Our target was protease synthase and sporulation negative regulatory protein PAI 1, from Pseudoalteromonas. Its site combined an exposed strand edge, a neighbouring loop and a cleft lined with aromatic and charged side chains.

The target had this sequence: MPNATIRPAVPSDALKLAALSIQVWLDTYAVQGLRQEYAEYALSTFTETYFISLLQQEEISIYIATHQGAIQGYIQANRHSRYHQQDLGFEVERLYVLGRFQGCGIGRRLLSHMVDKLGERYWLYTWVENESNRFYEKLGLALIGKHRFQFHQWEIENNVYHAQGISHTAL

We began with this 81-residue minibinder: MLELLEERTLENIPGYKSLEVKLFRREEDGKLVLRAEIYHWLKNGVAQLIFFEEYEDPSEEEMRNAMEYIEYAAKHITFRI

The two are predicted to dock like this:
Amino acid sequence: MPNATIRPAVPSDALKLAALSIQVWLDTYAVQGLRQEYAEYALSTFTETYFISLLQQEEISIYIATHQGAIQGYIQANRHSRYHQQDLGFEVERLYVLGRFQGCGIGRRLLSHMVDKLGERYWLYTWVENESNRFYEKLGLALIGKHRFQFHQWEIENNVYHAQGISHTAL
Amino acid sequence: MLELLEERTLENIPGYKSLEVKLFRREEDGKLVLRAEIYHWLKNGVAQLIFFEEYEDPSEEEMRNAMEYIEYAAKHITFRI
Repeated sequence: MPNATIRPAVPSDALKLAALSIQVWLDTYAVQGLRQEYAEYALSTFTETYFISLLQQEEISIYIATHQGAIQGYIQANRHSRYHQQDLGFEVERLYVLGRFQGCGIGRRLLSHMVDKLGERYWLYTWVENESNRFYEKLGLALIGKHRFQFHQWEIENNVYHAQGISHTAL
Repeated sequence: MLELLEERTLENIPGYKSLEVKLFRREEDGKLVLRAEIYHWLKNGVAQLIFFEEYEDPSEEEMRNAMEYIEYAAKHITFRI
């Protein structure tokens, strides 16, 4: 089980990141089938060029979980993004694990690794219908608000979660 | 009364191709309200408001950083985790 290693992504990983992202994103959002606008989003967004560009941005950190050269998941963090202009620590922009490897602790390991690198304060938002809400609730993150945007004819509603860091009140 | 302070068009935004960001102010019940809006132009030529935030009695820093913030938010508006 814990045979995957975690390392920073490099430009030669970009095509694998794109392919993995398409699979995970479609599995998450195409709950009643694939709509035209969603297909266009997935294929136009998750490209090799897109991930190469992300890797050049100072505020972006990407770590991958890999086993014998095969990527199983990744975490993408942004140190500059804010919720309502508030500095809540880094944003977890994506925490994608291939479906076959979900439930194996890879997501928790990737998140712990990013916390080790960027600090204990972080935030994220995730679609209210996403199964990952349970994951963040089990981790004890505080639900601090909602984030809603229109995507064509659909309102996309997200829960906003925040990890405030470790309390030492039990000392 | 909503007063437009600044606007910009952003290109190559995932899921939208382009967005417009607009920053407004108004007075409401003796308070200054800063409002930031993000629009998407639909195929039929109608502008659709896709996101907004408001700040009551914004700090000098919030006023100063508002355009940069909403522009950055627009570049990152779409699907997350």

The binder's fourth strand lay against target Gln150, its helix met the loop around target His84, and its tail reached into the cleft. Every structure and outcome here was computed, so binding was predicted from a modelled interface and never measured.

Round one tried R80V/I81R in the tail. Binder Arg80 had formed salt bridges with target Glu91 and Glu93, while Ile81 had nestled against target Leu95 and Tyr136. Predicted affinity fell relative to the starting design. No reliable pose emerged, and either the lost charge pairing or the lost hydrophobic packing could have been responsible.

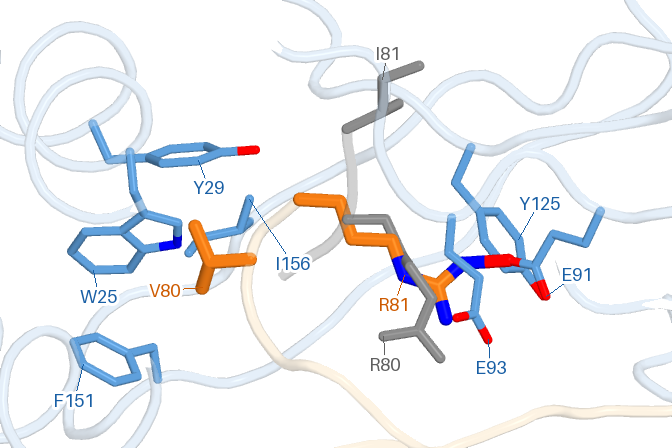
R80V/I81R near target Tyr29, Glu91 and Glu93, with old side chains in gray, new ones in orange and target residues in blue. Each close-up shows one of several predicted models, with close polar atoms joined by dashes; the description keeps to bonds found in a majority of the models.

Next came F51Y on the binder's fourth strand, where Phe51 had rested on target His147. The variant scored below the running best. Tyr51 kept that contact and reached target Phe149, but binder Tyr16 came away from target Phe151, perhaps a poor trade in aromatic packing.

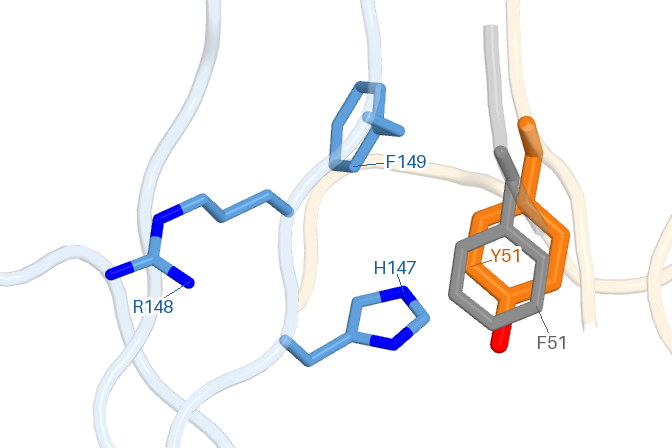
F51Y beside target His147, Arg148 and Phe149.

Round three brought I77P to the tail, where Ile77 had touched target Phe149. Predicted binding was far weaker, and the binder could not be placed with confidence. Proline restricts the backbone, which may have been awkward with these particular neighbours.

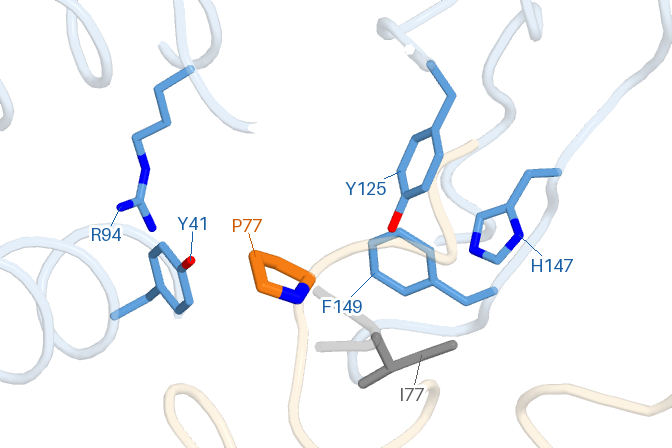
I77P laid onto the earlier pose, near target Arg94, His147 and Phe149.

In round four, E54D/Y55F changed adjacent strand residues. Binder Glu54 had only grazed target His84, whereas Tyr55 had leaned on His84 and Gln85. Predicted affinity fell sharply. With no dependable pose, the shortened acid and the missing hydroxyl both remained possible causes.

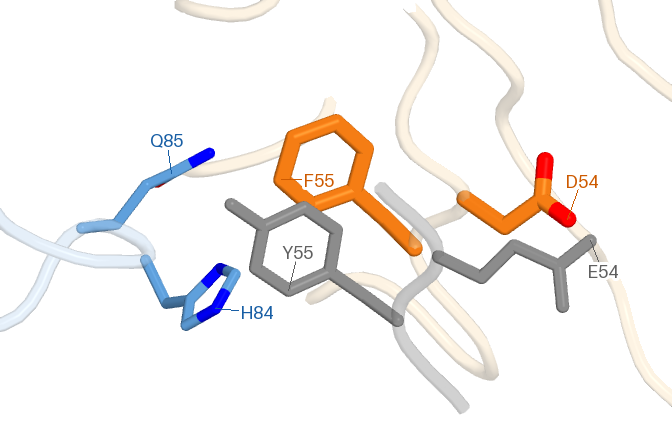
E54D/Y55F beside target His84 and Gln85.

Round five combined strand and helix substitutions, L49F/A66L. Binder Leu49 had brushed target Gln150, and Ala66 had scarcely reached target Gln85. The pair scored far below the running best and left the binding geometry uncertain. Those faint contacts explained little, although larger side chains might have crowded the binder's own fold.

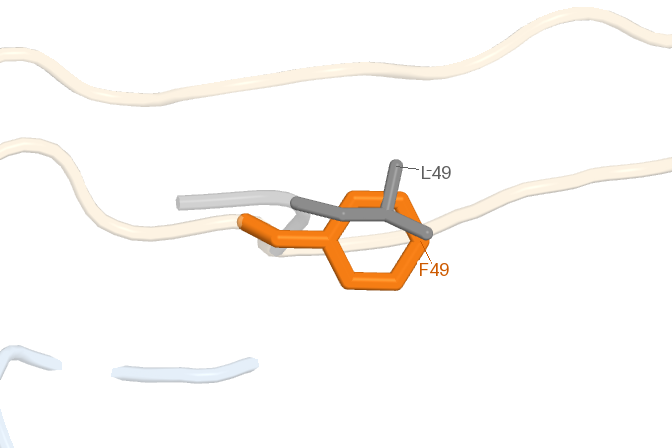
L49F laid onto the earlier pose, with no target residue close enough to draw.

Then came Q48K/I81N. Binder Gln48 had hydrogen-bonded to the backbone of target His152, and Ile81 had sat against target Leu95 and Tyr136. These substitutions were predicted to impair binding greatly. No convincing complex resulted; lysine may have disrupted the hydrogen bond, or polar asparagine may have suited the hydrophobic surroundings poorly.

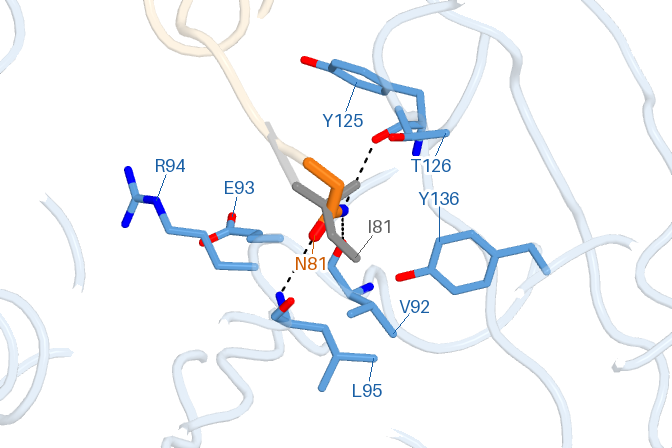
I81N among target Val92, Leu95 and Tyr136.

Round seven tested H76R, at a binder histidine that had made only glancing contact with target Asn78, Glu93 and Tyr125. Predicted affinity rose. Arg76 formed a salt bridge with target Glu93, while binder Arg80 gave up its own bridge to that residue. The longer, positive side chain probably reached this acidic patch better, and the H76R design became the running best.

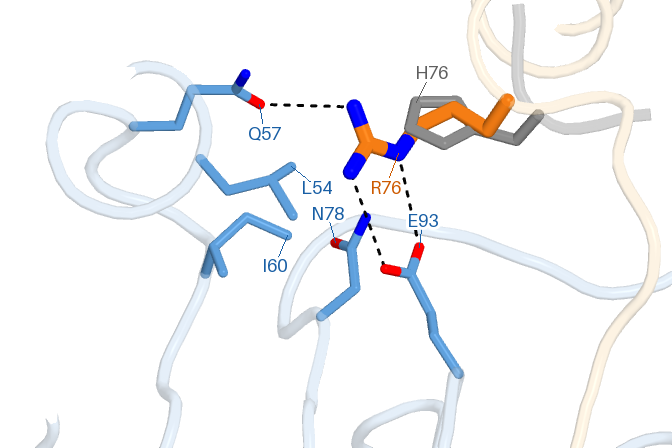
H76R near target Gln57, Asn78 and Glu93.

On that background, round eight made R76K/I81V. Binder Arg76 had paired with target Glu93, and Ile81 had occupied a pocket including target Val92, Leu95, Leu124 and Tyr136. Predicted affinity was far lower, with no trustworthy pose. Lysine kept the charge but lacked arginine's reach and broad hydrogen-bonding group, a possible cause that this pair could not isolate.

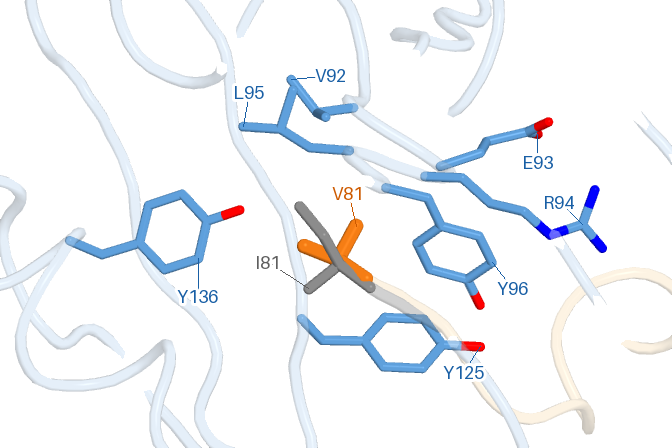
I81V near target Val92, Leu95 and Tyr136.

Round nine tried R80Y/I81R, replacing the arginine paired with target Glu91 and the isoleucine in that pocket. Predicted affinity was essentially unchanged, and the running best stayed. Tyr80 settled among target Trp25, Tyr29 and Tyr38, while Arg81 took over the Glu91 bridge, though close to the positive target Arg94. The new aromatic packing may have offset the vacated pocket and that repulsion.

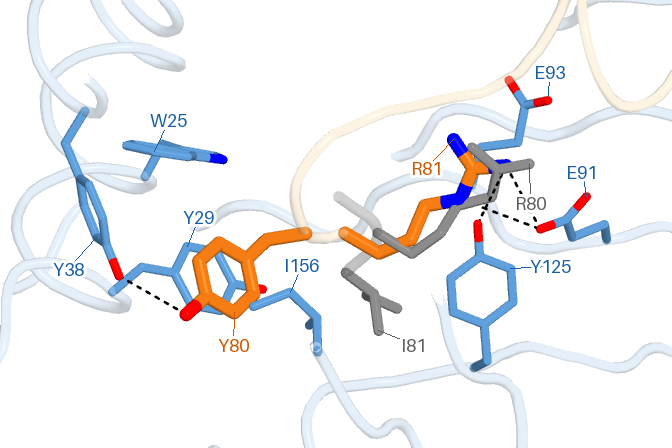
R80Y/I81R among target Trp25, Tyr29, Tyr38 and Glu91.

In round ten, the substitutions were E54W/I81W. Binder Glu54 had lain just within reach of target His84, and Ile81 had filled the pocket by target Leu95. Predicted binding was much weaker. The placement was unreliable; tryptophan may have been too bulky for the pocket, though the strand change could also have mattered.

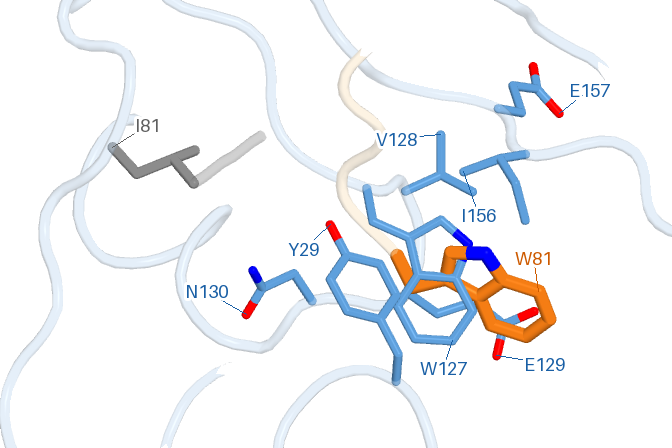
I81W laid onto the earlier pose, near target Tyr29, Trp127 and Asn130.

Round eleven made Q48I alone, at the glutamine that had bonded to the backbone of target His152. Predicted affinity fell steeply, and no clear pose was found. An isoleucine side chain cannot hydrogen-bond, which suggested that this polar link helped secure the binder's strand.

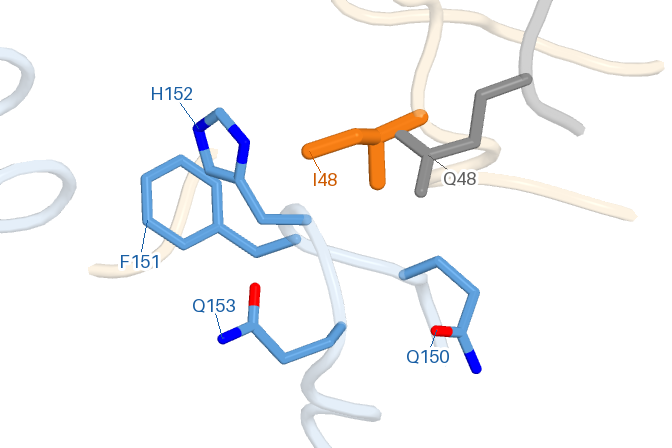
Q48I laid onto the earlier pose, beside target Gln150, Phe151 and His152.

Q48L/R80L followed. Binder Gln48 had held that same His152 link, and Arg80 had bridged to target Glu91. This variant scored far below the running best. Its contacts could not be assigned reliably, but leucine could supply neither polar interaction, so either loss might have contributed.

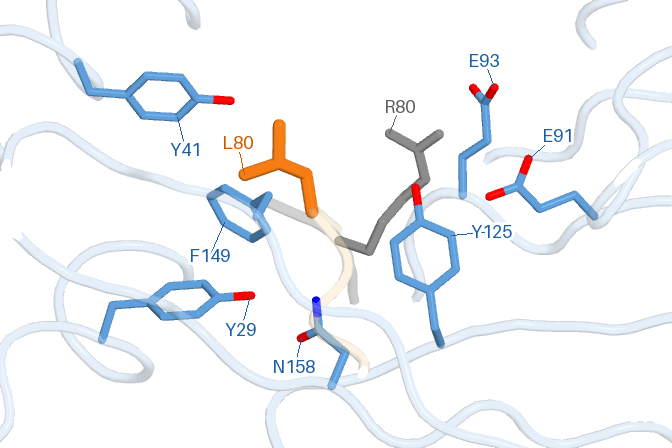
R80L near target Glu91, Glu93 and Tyr125.

Round thirteen combined F51Y/I81V. Binder Phe51 had lain against target His147, and Ile81 against target Val92, Leu95, Leu124 and Tyr136. Together they were predicted to improve binding, and both joined Arg76 in the running best. Tyr51 added target Phe149, while Val81 kept Val92, Tyr136 and the backbone hydrogen bonds. Binder Arg80 regained target Glu93, albeit near the like charge of Arg94, and binder Glu53 lost its hydrogen bond to target His84.

Notice that each substitution had appeared earlier in a lower-scoring variant. This time binder Tyr16 kept its packing, which may have helped, but the contacts did not fully explain the reversal.

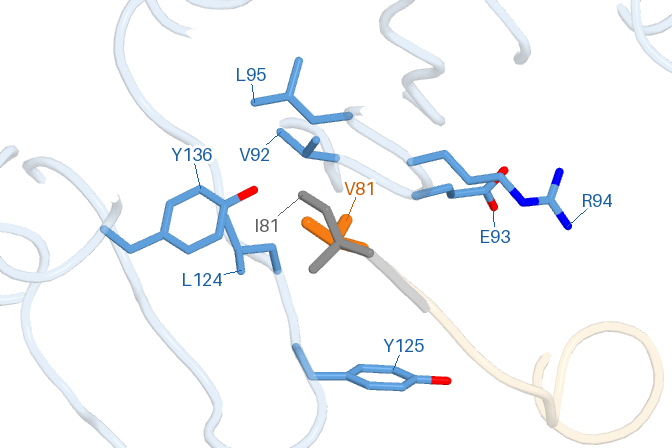
I81V among target Val92, Glu93, Arg94 and Tyr136.

Round fourteen made I77P/T78W. Binder Ile77 had touched target Phe149, and Thr78 had hydrogen-bonded to target Tyr41. Predicted affinity was higher, and the pair was carried forward. Pro77 now rested on target Arg94, and Trp78 covered His147 and Phe149. Among other shifts, binder Arg76 gained a hydrogen bond to target Gln57, and Arg80 lost its Glu93 bridge. Since proline alone had scored far lower in the starting design, tryptophan plausibly compensated by taking over Phe149, although it was never tested separately.

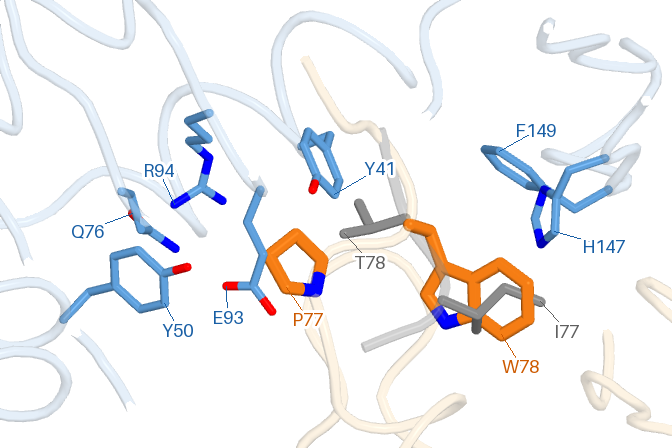
I77P/T78W near target Tyr41, Arg94, His147 and Phe149.

Round fifteen turned to P14Y/Y16E. In a binder loop, Pro14 had touched target Thr45; on the second strand, Tyr16 had packed against target Phe151 and bonded to the Gln150 backbone. Predicted binding was far weaker. Tyr14 found a hydrogen bond to target Thr47, but Glu16 made no lasting contact, and binder Trp78 left target His147. Losing the aromatic anchor probably outweighed the contacts gained, though the substitutions were not separated.

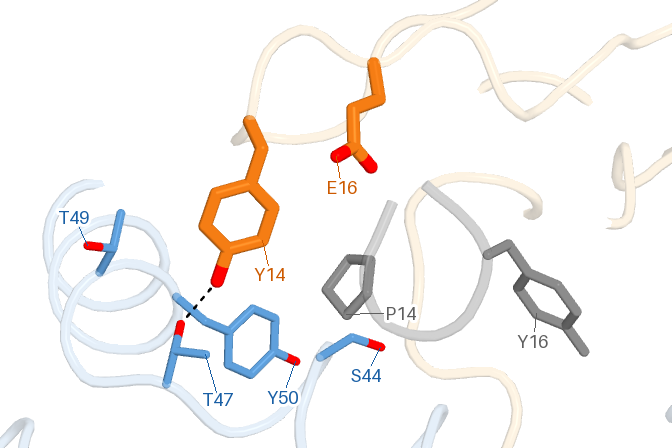
P14Y/Y16E with the old binder laid onto the new pose, near target Ser44, Thr47 and Tyr50.

The best design overall therefore came from round fourteen and carried F51Y/H76R/I77P/T78W/I81V. Its predicted affinity was far higher than that of the starting design, and its interface was modelled with confidence.

Its sequence was: MLELLEERTLENIPGYKSLEVKLFRREEDGKLVLRAEIYHWLKNGVAQLIYFEEYEDPSEEEMRNAMEYIEYAAKRPWFRV

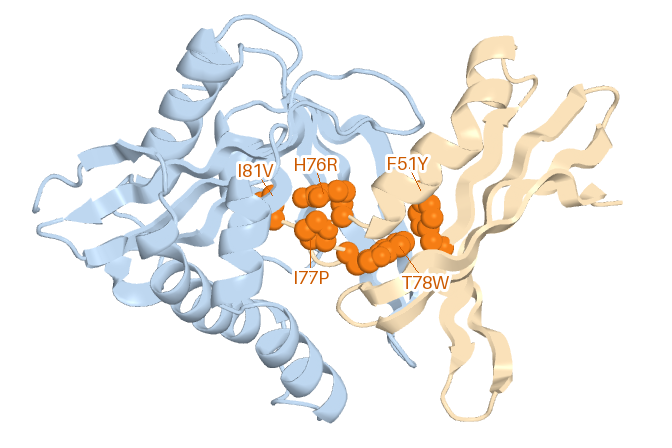
The final complex, with the target in pale blue, the binder in pale orange and side chains that differ from the start as orange spheres.

So what did this target want? Along the strand edge, the predictions favored binder Ile50 pairing with the backbone of target Gln150, a glutamine at 48 bonding to His152, and a tyrosine at 16 against Phe151. Binder Tyr55 and Tyr69 held the target's His84 loop, and Tyr51 met His147. In the tail, they favored arginines at 76 and 80 facing target Glu93 and Glu91, proline at 77 together with tryptophan at 78, Phe79 among the target's aromatic rings, and a compact hydrophobic residue at 81.

They argued against giving up the hydrogen bond at 48 and, less directly, against stripping the aromatic ring from 16, removing positive charge near target Glu91, or putting asparagine or tryptophan at 81. At binder positions 51 and 77, they favored the substitutions only in combination with others.